# Substitutions in a nanobody against ribosomal protein bS6

The target is the bacterial small ribosomal subunit protein bS6.

Target sequence: MSTRRLYETTYIINAALEDAEIEESIARISEYIVQHGGTIQELNRWGRRRMAYPIKKKYNGYYVHCIFEAPPSSIPVIDRYLILDDSVLRHLTLQLSERLIEYRTQRMAAPTEQPAEVSAEKAPAEQATQE

Starting nanobody, numbered sequentially: QVQLQESGGGLVQAGGSLRLSCAAAGRPLSDYDIGWFRQAPGKEREFVGTMLAGGGITYYADSVKGRFIISRDNAKNTVYLQMNSLKPEDTAVYYCAADDLNILDGPATVYWGQGTQVTVSS

The two are predicted to dock like this:
């Protein structure tokens, strides 16, 4: 446990759950992170959003964004928990390294590109997307 | 879905200080990576600094490290760029940008402000 690194996990909770159940899921996940060596620095409830593509016929999810510090050895354990949690539709955990930060700033600086076109075939609801 | 407006630019003498604001309407800025960029006449837009989503981590270009500080006021939904020890080479139009990460769903969508002019006289 000599090294601690900064991580970001973004997870999507089933938006069909009641608000109380969503809060229970957030609390459960946060507690698991802490119990397995994590120190949560930021927890942001991004709220209900339309997903870019449906997951198991669900078009909306409740997005949660969490920044935490942990030993790298904790990450596989935390990730497995998120995979197995029935309330979680998707997640992605990334190390917030200098390389990732540089990538994000370079992406932000790049000339804006529109997606060549709406990428979903017959995309549902043709959101005239304002990107 | 965020609209950004920079303010606080102006004329300042070398060695002086200026604070820029990037105020947002719509979603909270804490949901986005926030970047400050600048563009001098005849040059390409260059990175100044960023504050990652959630707000705890900042990263700066080498040319401004130790002189510029990014901060955030969540109650006002505003990100600031405090610019100290200004030099003539800091003269530029300054832009804020918000990157709607979309890290689970594909390419990012970046929203830009209109820019605010900073002029540093010697």
């Amino acid at each position: 446990m000599s090294t601690r690194r900064l991580y970001e996990t973004t997870y999507i909770i089933n938006a069909a759950l009641e608000d109380a159940e969503i809060e229970e899921s957030i609390a459960r996940i946060s507690e698991y992170i802490v119990q397995h060596g994590g120190t949560i620095q930021e927890l942001n409830r991004w709220g209900r959003r339309r997903m870019a593509y449906p997951i198991k016929k669900k078009y909306n999810g409740y997005y949660v964004h969490c920044i935490f510090e942990a030993p790298p050895s904790s990450i596989p354990v935390i990730d497995r928990y998120l995979i197995l949690d029935d309330s979680v539709l998707r997640h992605l955990t990334l190390q917030l390294s200098e390389r990732l930060i540089e990538y994000r700033t370079q992406r932000m600086a790049a000339p804006t590109e529109q997606p060549a076109e709406v990428s979903a075939e017959k995309a549902p609801a043709e959101q005239a997307t304002q990107e | 879905q965020v609209q950004l407006q920079e303010s606080g630019g102006g004329l300042v003498q070398a060695g002086g200080s200026l604070r820029l604001s990037c105020a947002a309407a719509g979603r909270p800025l804490s949901d986005y990576d926030i970047g400050w960029f600048r563009q001098a006449p005849g040059k390409e837009r260059e990175f100044v600094g960023t504050m990652l989503a959630g707000g705890g981590i900042t990263y700066y270009a080498d040319s401004v490290k130790g002189r510029f500080i990014i901060s955030r006021d969540n109650a006002k939904n505003t990100v600031y760029l405090q610019m100290n020890s200004l030099k003539p080479e800091d003269t530029a139009v300054y832009y804020c940008a918000a990157d709607d990460l979309n890290i689970l769903d594909g390419p990012a969508t970046v929203y830009w402000g209109q820019g605010t002019q900073v002029t540093v006289s010697s």

Nothing here was made or tested, so all structures and binding effects are predictions.

## Asp99 to Leu and Leu101 to Ala

With both substitutions in the binder's CDR3, this mutant is far superior to the start by the score and becomes the running best. Position 99 gives up a salt bridge to target Arg107, and leucine lies against that arginine and Met108, plausibly because both offer nonpolar carbon chains. Ala101 keeps contact with target Trp46 but lets go of Arg104 and Arg107. Neither substitution can be credited alone.

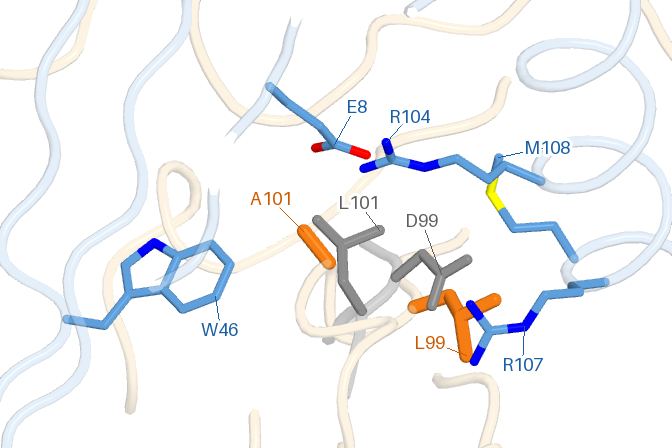
Asp99 to Leu and Leu101 to Ala near target Trp46, Arg104, Arg107 and Met108, with old side chains gray, new ones orange and target residues blue. Only one of the repeated predictions is pictured each time, with dashes for its possible hydrogen bonds; the discussion ignores those that don't recur across predictions.

## Ile57 to Lys and Pro107 to Arg

Changing CDR2 and CDR3 this way gives a mutant far inferior by the score, with no reliable placement on the target. Binder Ile57 rested against target Ile101, and binder Pro107 grazed target Arg107. Positive charges may suit neither a hydrophobic neighbor nor an arginine.

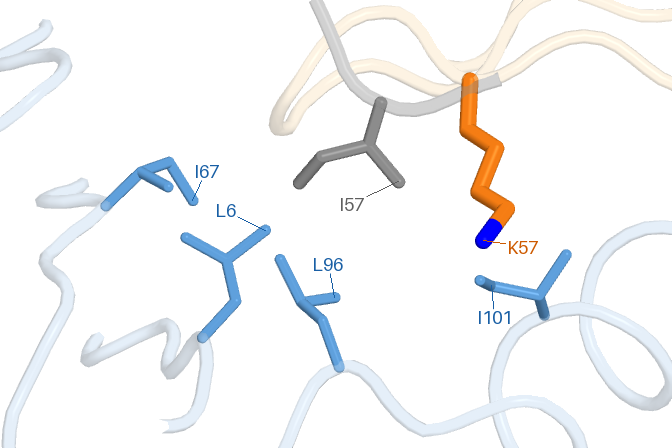
Ile57 to Lys, with target Leu6, Ile67, Leu96 and Ile101.

## Asp105 to Tyr and Val110 to Leu

By the score, this CDR3 mutant is far inferior, and its binding mode is unresolved. Binder Asp105 hydrogen-bonded to the backbone of target Ala52 and to Tyr63, while binder Val110 touched target Met108. Tyrosine probably cannot reproduce the short carboxylate's bonding geometry.

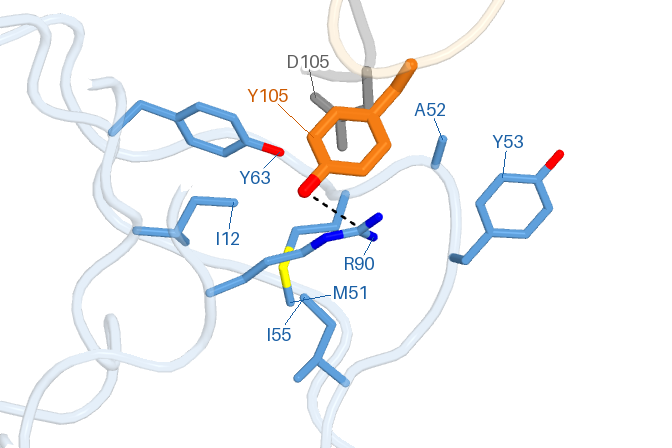
Asp105 to Tyr, with target Met51, Ala52 and Tyr63.

## Gly54 to Thr and Asp105 to Ala

This CDR2 and CDR3 pairing is also far inferior by the score. The binder shifts, and its Thr54 hydrogen-bonds to target Glu8 and Arg104, which glycine did not. Binder Ala105, however, only brushes target Ala52. The new bonds may not repay the loss of the aspartate's.

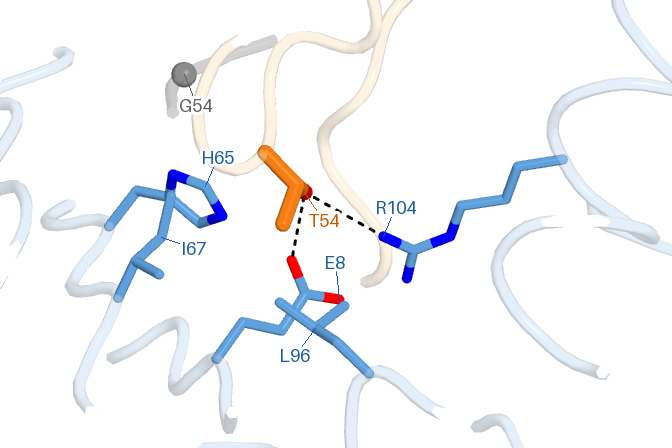
Gly54 to Thr, with the old binder overlaid on the new pose, near target Glu8, Ile67 and Arg104.

## Arg27 to Thr and Gly55 to Ala

The score rates this mutant of CDR1 and CDR2 plainly inferior. Threonine removes a positive charge near target Arg49, which looks helpful, but makes no lasting contact. Binder position 55 exchanges a backbone hydrogen bond to target Glu42 for contact with Ile67, so glycine's flexibility may matter here.

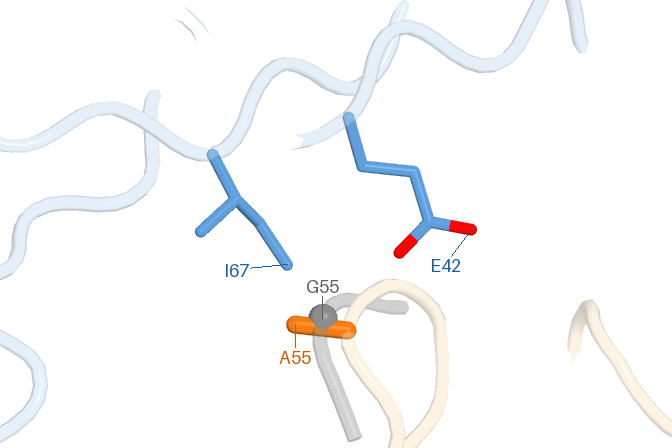
Gly55 to Ala, with target Glu42 and Ile67.

## Asp105 to Ser and Pro107 to Asp

These CDR3 substitutions leave the binder far inferior by the score. Although polar, Ser105 keeps neither hydrogen bond to target Ala52 and Tyr63. Binder Asp107 finds no steady partner, and the pose moves. Each mutant lacking Asp105 has fared badly, which implicates that residue without isolating it.

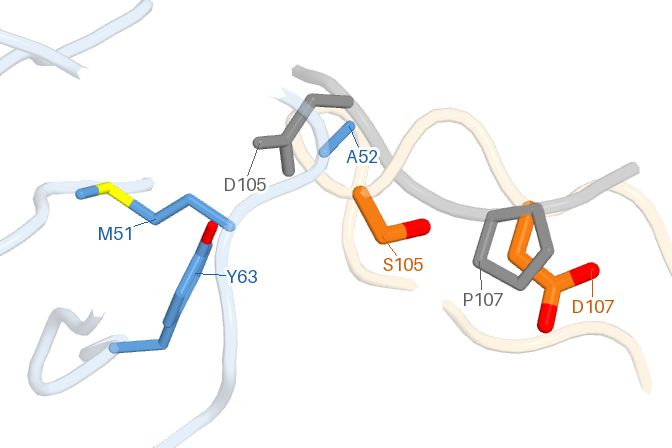
Asp105 to Ser and Pro107 to Asp, with target Met51, Ala52 and Tyr63.

## Ser30 to Trp and Leu104 to Gly

Enlarging a CDR1 residue while stripping a CDR3 side chain proves far inferior by the score, and no dependable complex emerges. Binder Ser30 made a backbone hydrogen bond to target Trp46. Binder Leu104 nestled among target Thr10, Ile12, Arg90, His91 and Leu92, a patch of sheet that glycine would presumably leave uncovered.

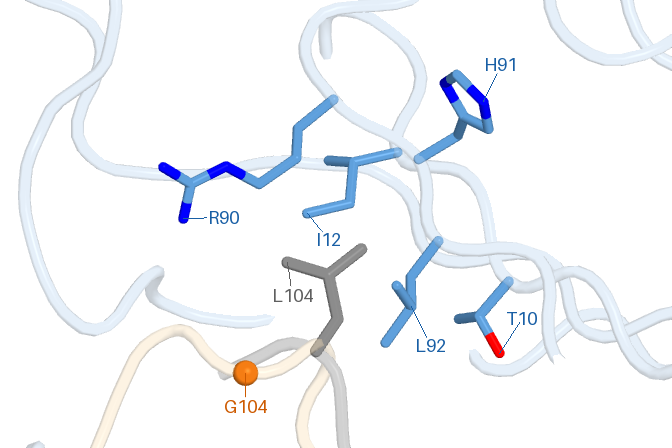
Leu104 to Gly, with target Thr10, Ile12, Arg90, His91 and Leu92.

## Ile57 to Leu and Ala101 to Arg

This CDR2 and CDR3 mutant is plainly inferior by the score. Binder Leu57 adds contact with target Leu6, and binder Arg101 forms a salt bridge to target Glu42. Yet the pose shifts, and binder Asp100 loses its bridge to target Arg49. A gain at one position can come with a loss elsewhere.

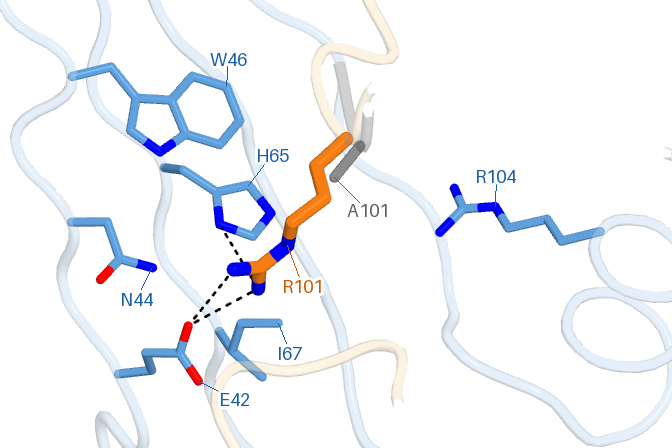
Ala101 to Arg, with target Glu42, Asn44 and Trp46.

## Gly54 to Tyr and Leu99 to Glu

By the score, these substitutions in CDR2 and CDR3 are far inferior to the running best. Tyr54 reaches target Trp46, His65 and Ile67, while Glu99 retains only target Met108. The binder moves, breaking the links from its Asp31 to target Arg49 and from its Asp105 to the target's Ala52 backbone. As with threonine, a side chain at 54 may displace the binder.

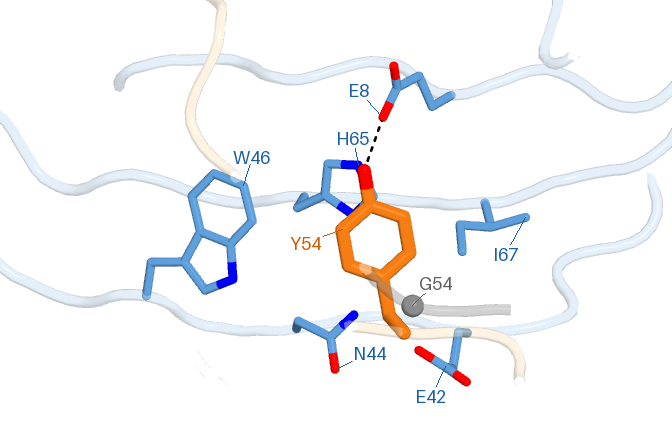
Gly54 to Tyr, with target Trp46, His65 and Ile67.

## Asp33 to Met and Val110 to Asn

Altered in CDR1 and CDR3, this mutant is plainly superior by the score and becomes the running best. Binder position 33 trades its salt bridge to target Arg104 for packing against Arg104 and Met108. Binder Asn110 still touches Met108 and adds hydrogen bonds to the target backbone at Met108 and Ala110. In the shifted pose, binder Leu99 also reaches target Arg104, though some CDR2 contacts lapse. Together, the substitutions seem to fit the target's helix more closely.

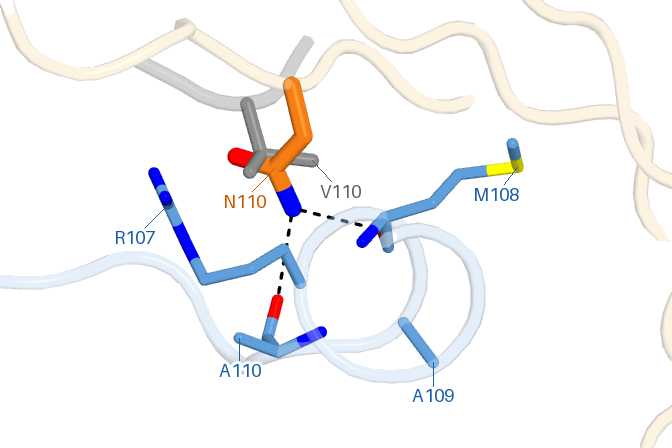
Val110 to Asn, with target Arg107, Met108, Ala109 and Ala110.

## Leu99 to Asn and Asn110 to Asp

This CDR3 pair is far inferior by the score, yielding no trustworthy pose. Asparagine at 99 removes the hydrophobic cover over target Arg104, Arg107 and Met108. Aspartate at 110 lacks the amide's ability to donate hydrogen bonds to backbone carbonyls. Either could be responsible.

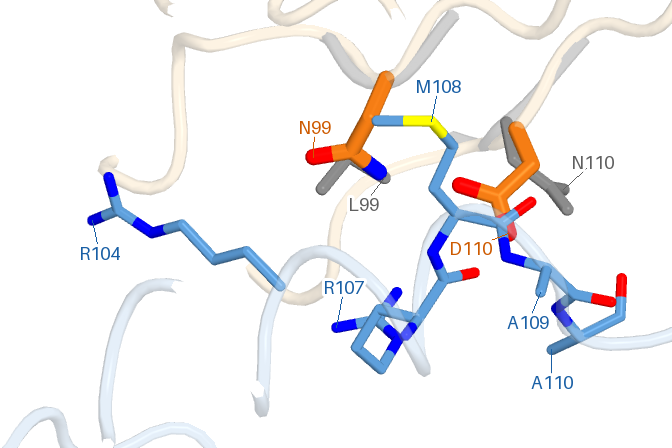
Leu99 to Asn and Asn110 to Asp, overlaid on the earlier pose, near target Arg104, Arg107, Met108 and Ala110.

## Gly35 to Asp and Ala97 to Tyr

Growing these small CDR1 and CDR3 residues gives a mutant far inferior by the score, with its docking uncertain. Both original residues sit by target Met108, the glycine only just in reach. A charge and a bulky ring probably intrude on the space that methionine occupies.

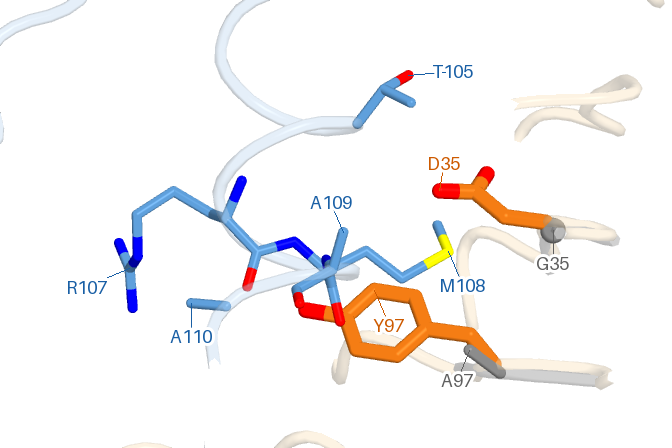
Gly35 to Asp and Ala97 to Tyr, overlaid on the earlier pose, near target Met108.

## Gly35 to Asp and Leu99 to Met

The same CDR1 substitution with a different CDR3 partner is again far inferior by the score and cannot be placed reliably. Methionine preserves the hydrophobic character of binder position 99, so suspicion falls on Asp35 beside target Met108.

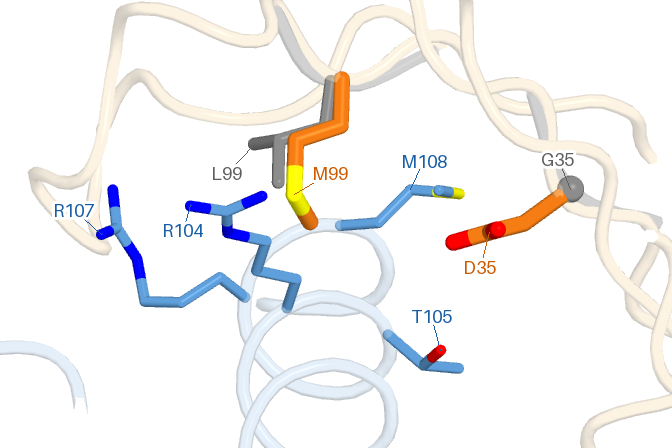
Gly35 to Asp and Leu99 to Met, overlaid on the earlier pose, near target Arg104, Arg107 and Met108.

## Asp31 to Gly and Asn102 to Gln

The score puts this CDR1 and CDR3 mutant far below the running best. Gly31 forfeits a salt bridge to target Arg49 and a hydrogen bond to Trp46. The longer Gln102 only skims the target, whereas asparagine lay against its Trp46 and Tyr63. Binder Ile103 also leaves target Leu92 and Leu94, suggesting a wider loosening of CDR3.

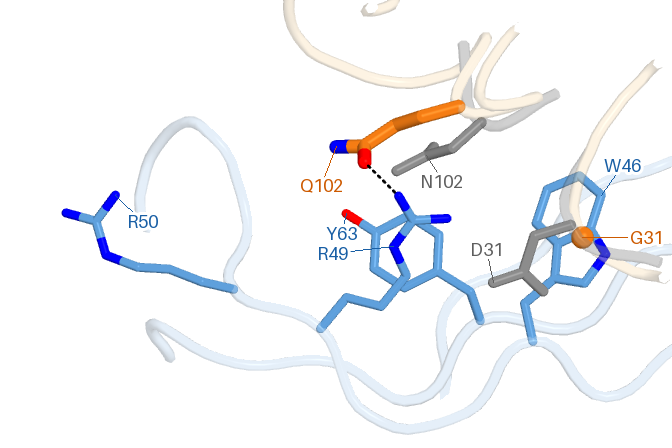
Asp31 to Gly and Asn102 to Gln, with target Trp46, Arg49 and Tyr63.

## Ala53 to Pro and Gly56 to Ala

Plainly superior by the score, this CDR2 mutant becomes the running best. Both binder positions had little or no contact before. Now Pro53 leans on target His65 and makes a backbone hydrogen bond to Asn44, while Ala56 touches target Glu42 and bonds to it through its backbone. Both residues restrict backbone motion, which may hold the loop against the target's strand.

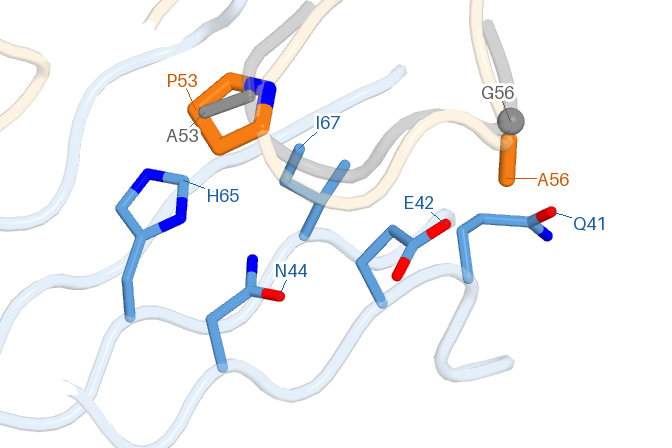
Ala53 to Pro and Gly56 to Ala, with target Glu42, Asn44 and His65.

## Met33 to Glu and Ala56 to Gly

This mutant of CDR1 and CDR2 is far inferior by the score. Glu33 still lies against target Arg104 and Met108 but forms no salt bridge, so its charge may go uncompensated. Gly56 keeps the backbone bond to target Glu42 without alanine's packing, and binder Pro53 loses its bond to target Asn44.

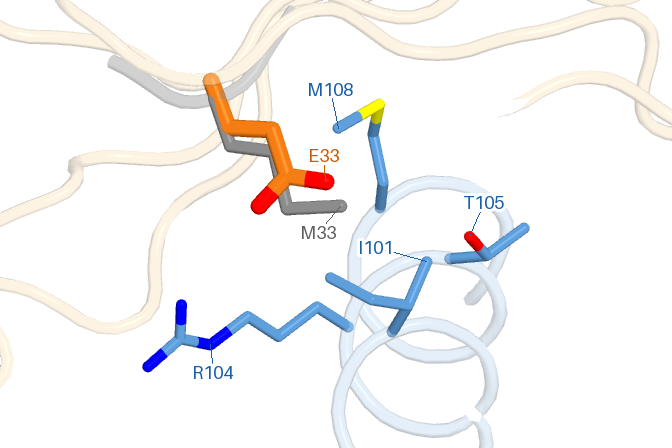
Met33 to Glu, with target Arg104, Thr105 and Met108.

## Ala101 to Ile and Asn102 to Arg

With larger side chains at these adjacent CDR3 positions, the binder is plainly inferior by the score. Ile101 adds contact with target Arg104. Arg102, however, loses target Tyr63 and brings a positive charge near Arg49, which probably repels it. The CDR2 contacts also rearrange.

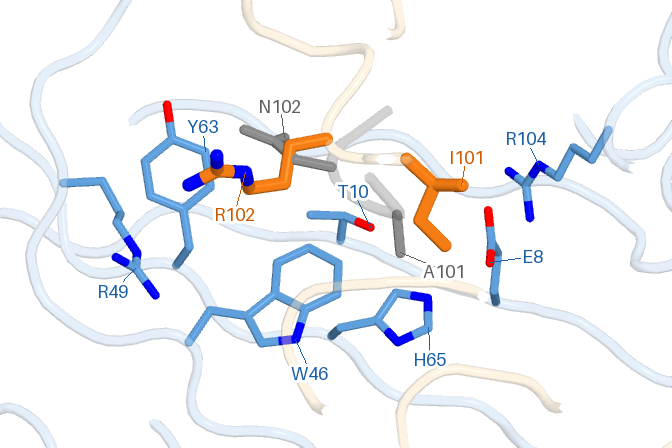
Ala101 to Ile and Asn102 to Arg, with target Trp46, Arg49, Tyr63 and Arg104.

## Leu99 to Met and Gly106 to Glu

These CDR3 substitutions are plainly inferior by the score. Met99 meets the same target residues as leucine, and binder position 106 has no steady contact before or after. Backbone bonds to target Trp46 and Asn44 vanish elsewhere, but the local contacts do not explain the result. Because Met99 permits a defined pose here, Asp35 is the likelier cause of the earlier failure.

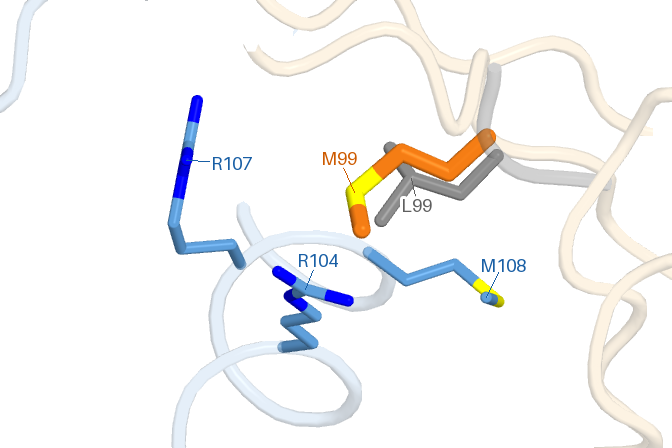
Leu99 to Met, with target Arg104, Arg107 and Met108.

## What bS6 wants from a binder

The best design carries Asp33 to Met, Ala53 to Pro, Gly56 to Ala, Asp99 to Leu, Leu101 to Ala and Val110 to Asn. It is far superior to the start by the score, and its interface is confidently predicted.

Final sequence: QVQLQESGGGLVQAGGSLRLSCAAAGRPLSDYMIGWFRQAPGKEREFVGTMLPGGAITYYADSVKGRFIISRDNAKNTVYLQMNSLKPEDTAVYYCAALDANILDGPATNYWGQGTQVTVSS

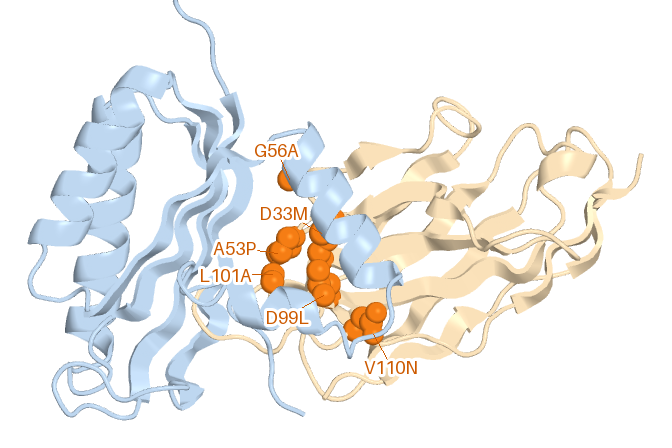
The final complex, with the target pale blue, the binder pale orange and side chains differing from the start as orange spheres.

Every mutant pairs two substitutions, so preferences at single positions remain inferences. Against the target's helix at Arg104, Arg107 and Met108, the predictions favor hydrophobic binder side chains, Met33 and Leu99, over acidic ones. They also favor small residues at binder positions 35 and 97, and an amide at 110 to bond with the target backbone.

Across the target's sheet, they favor binder Leu104 over target Ile12 and Leu92, with compact binder Ala101 and Asn102 beside target Trp46. In CDR2, they favor Pro53 and Ala56 against target Asn44 and Glu42, with glycines kept at 54 and 55. Binder carboxylates appear worth keeping at 31, for target Arg49, and at 105, for target Ala52 and Tyr63.

The predictions argue against crowding target Met108, adding positive charge near target Arg49 or Arg107, and gaining a new contact at the cost of established ones.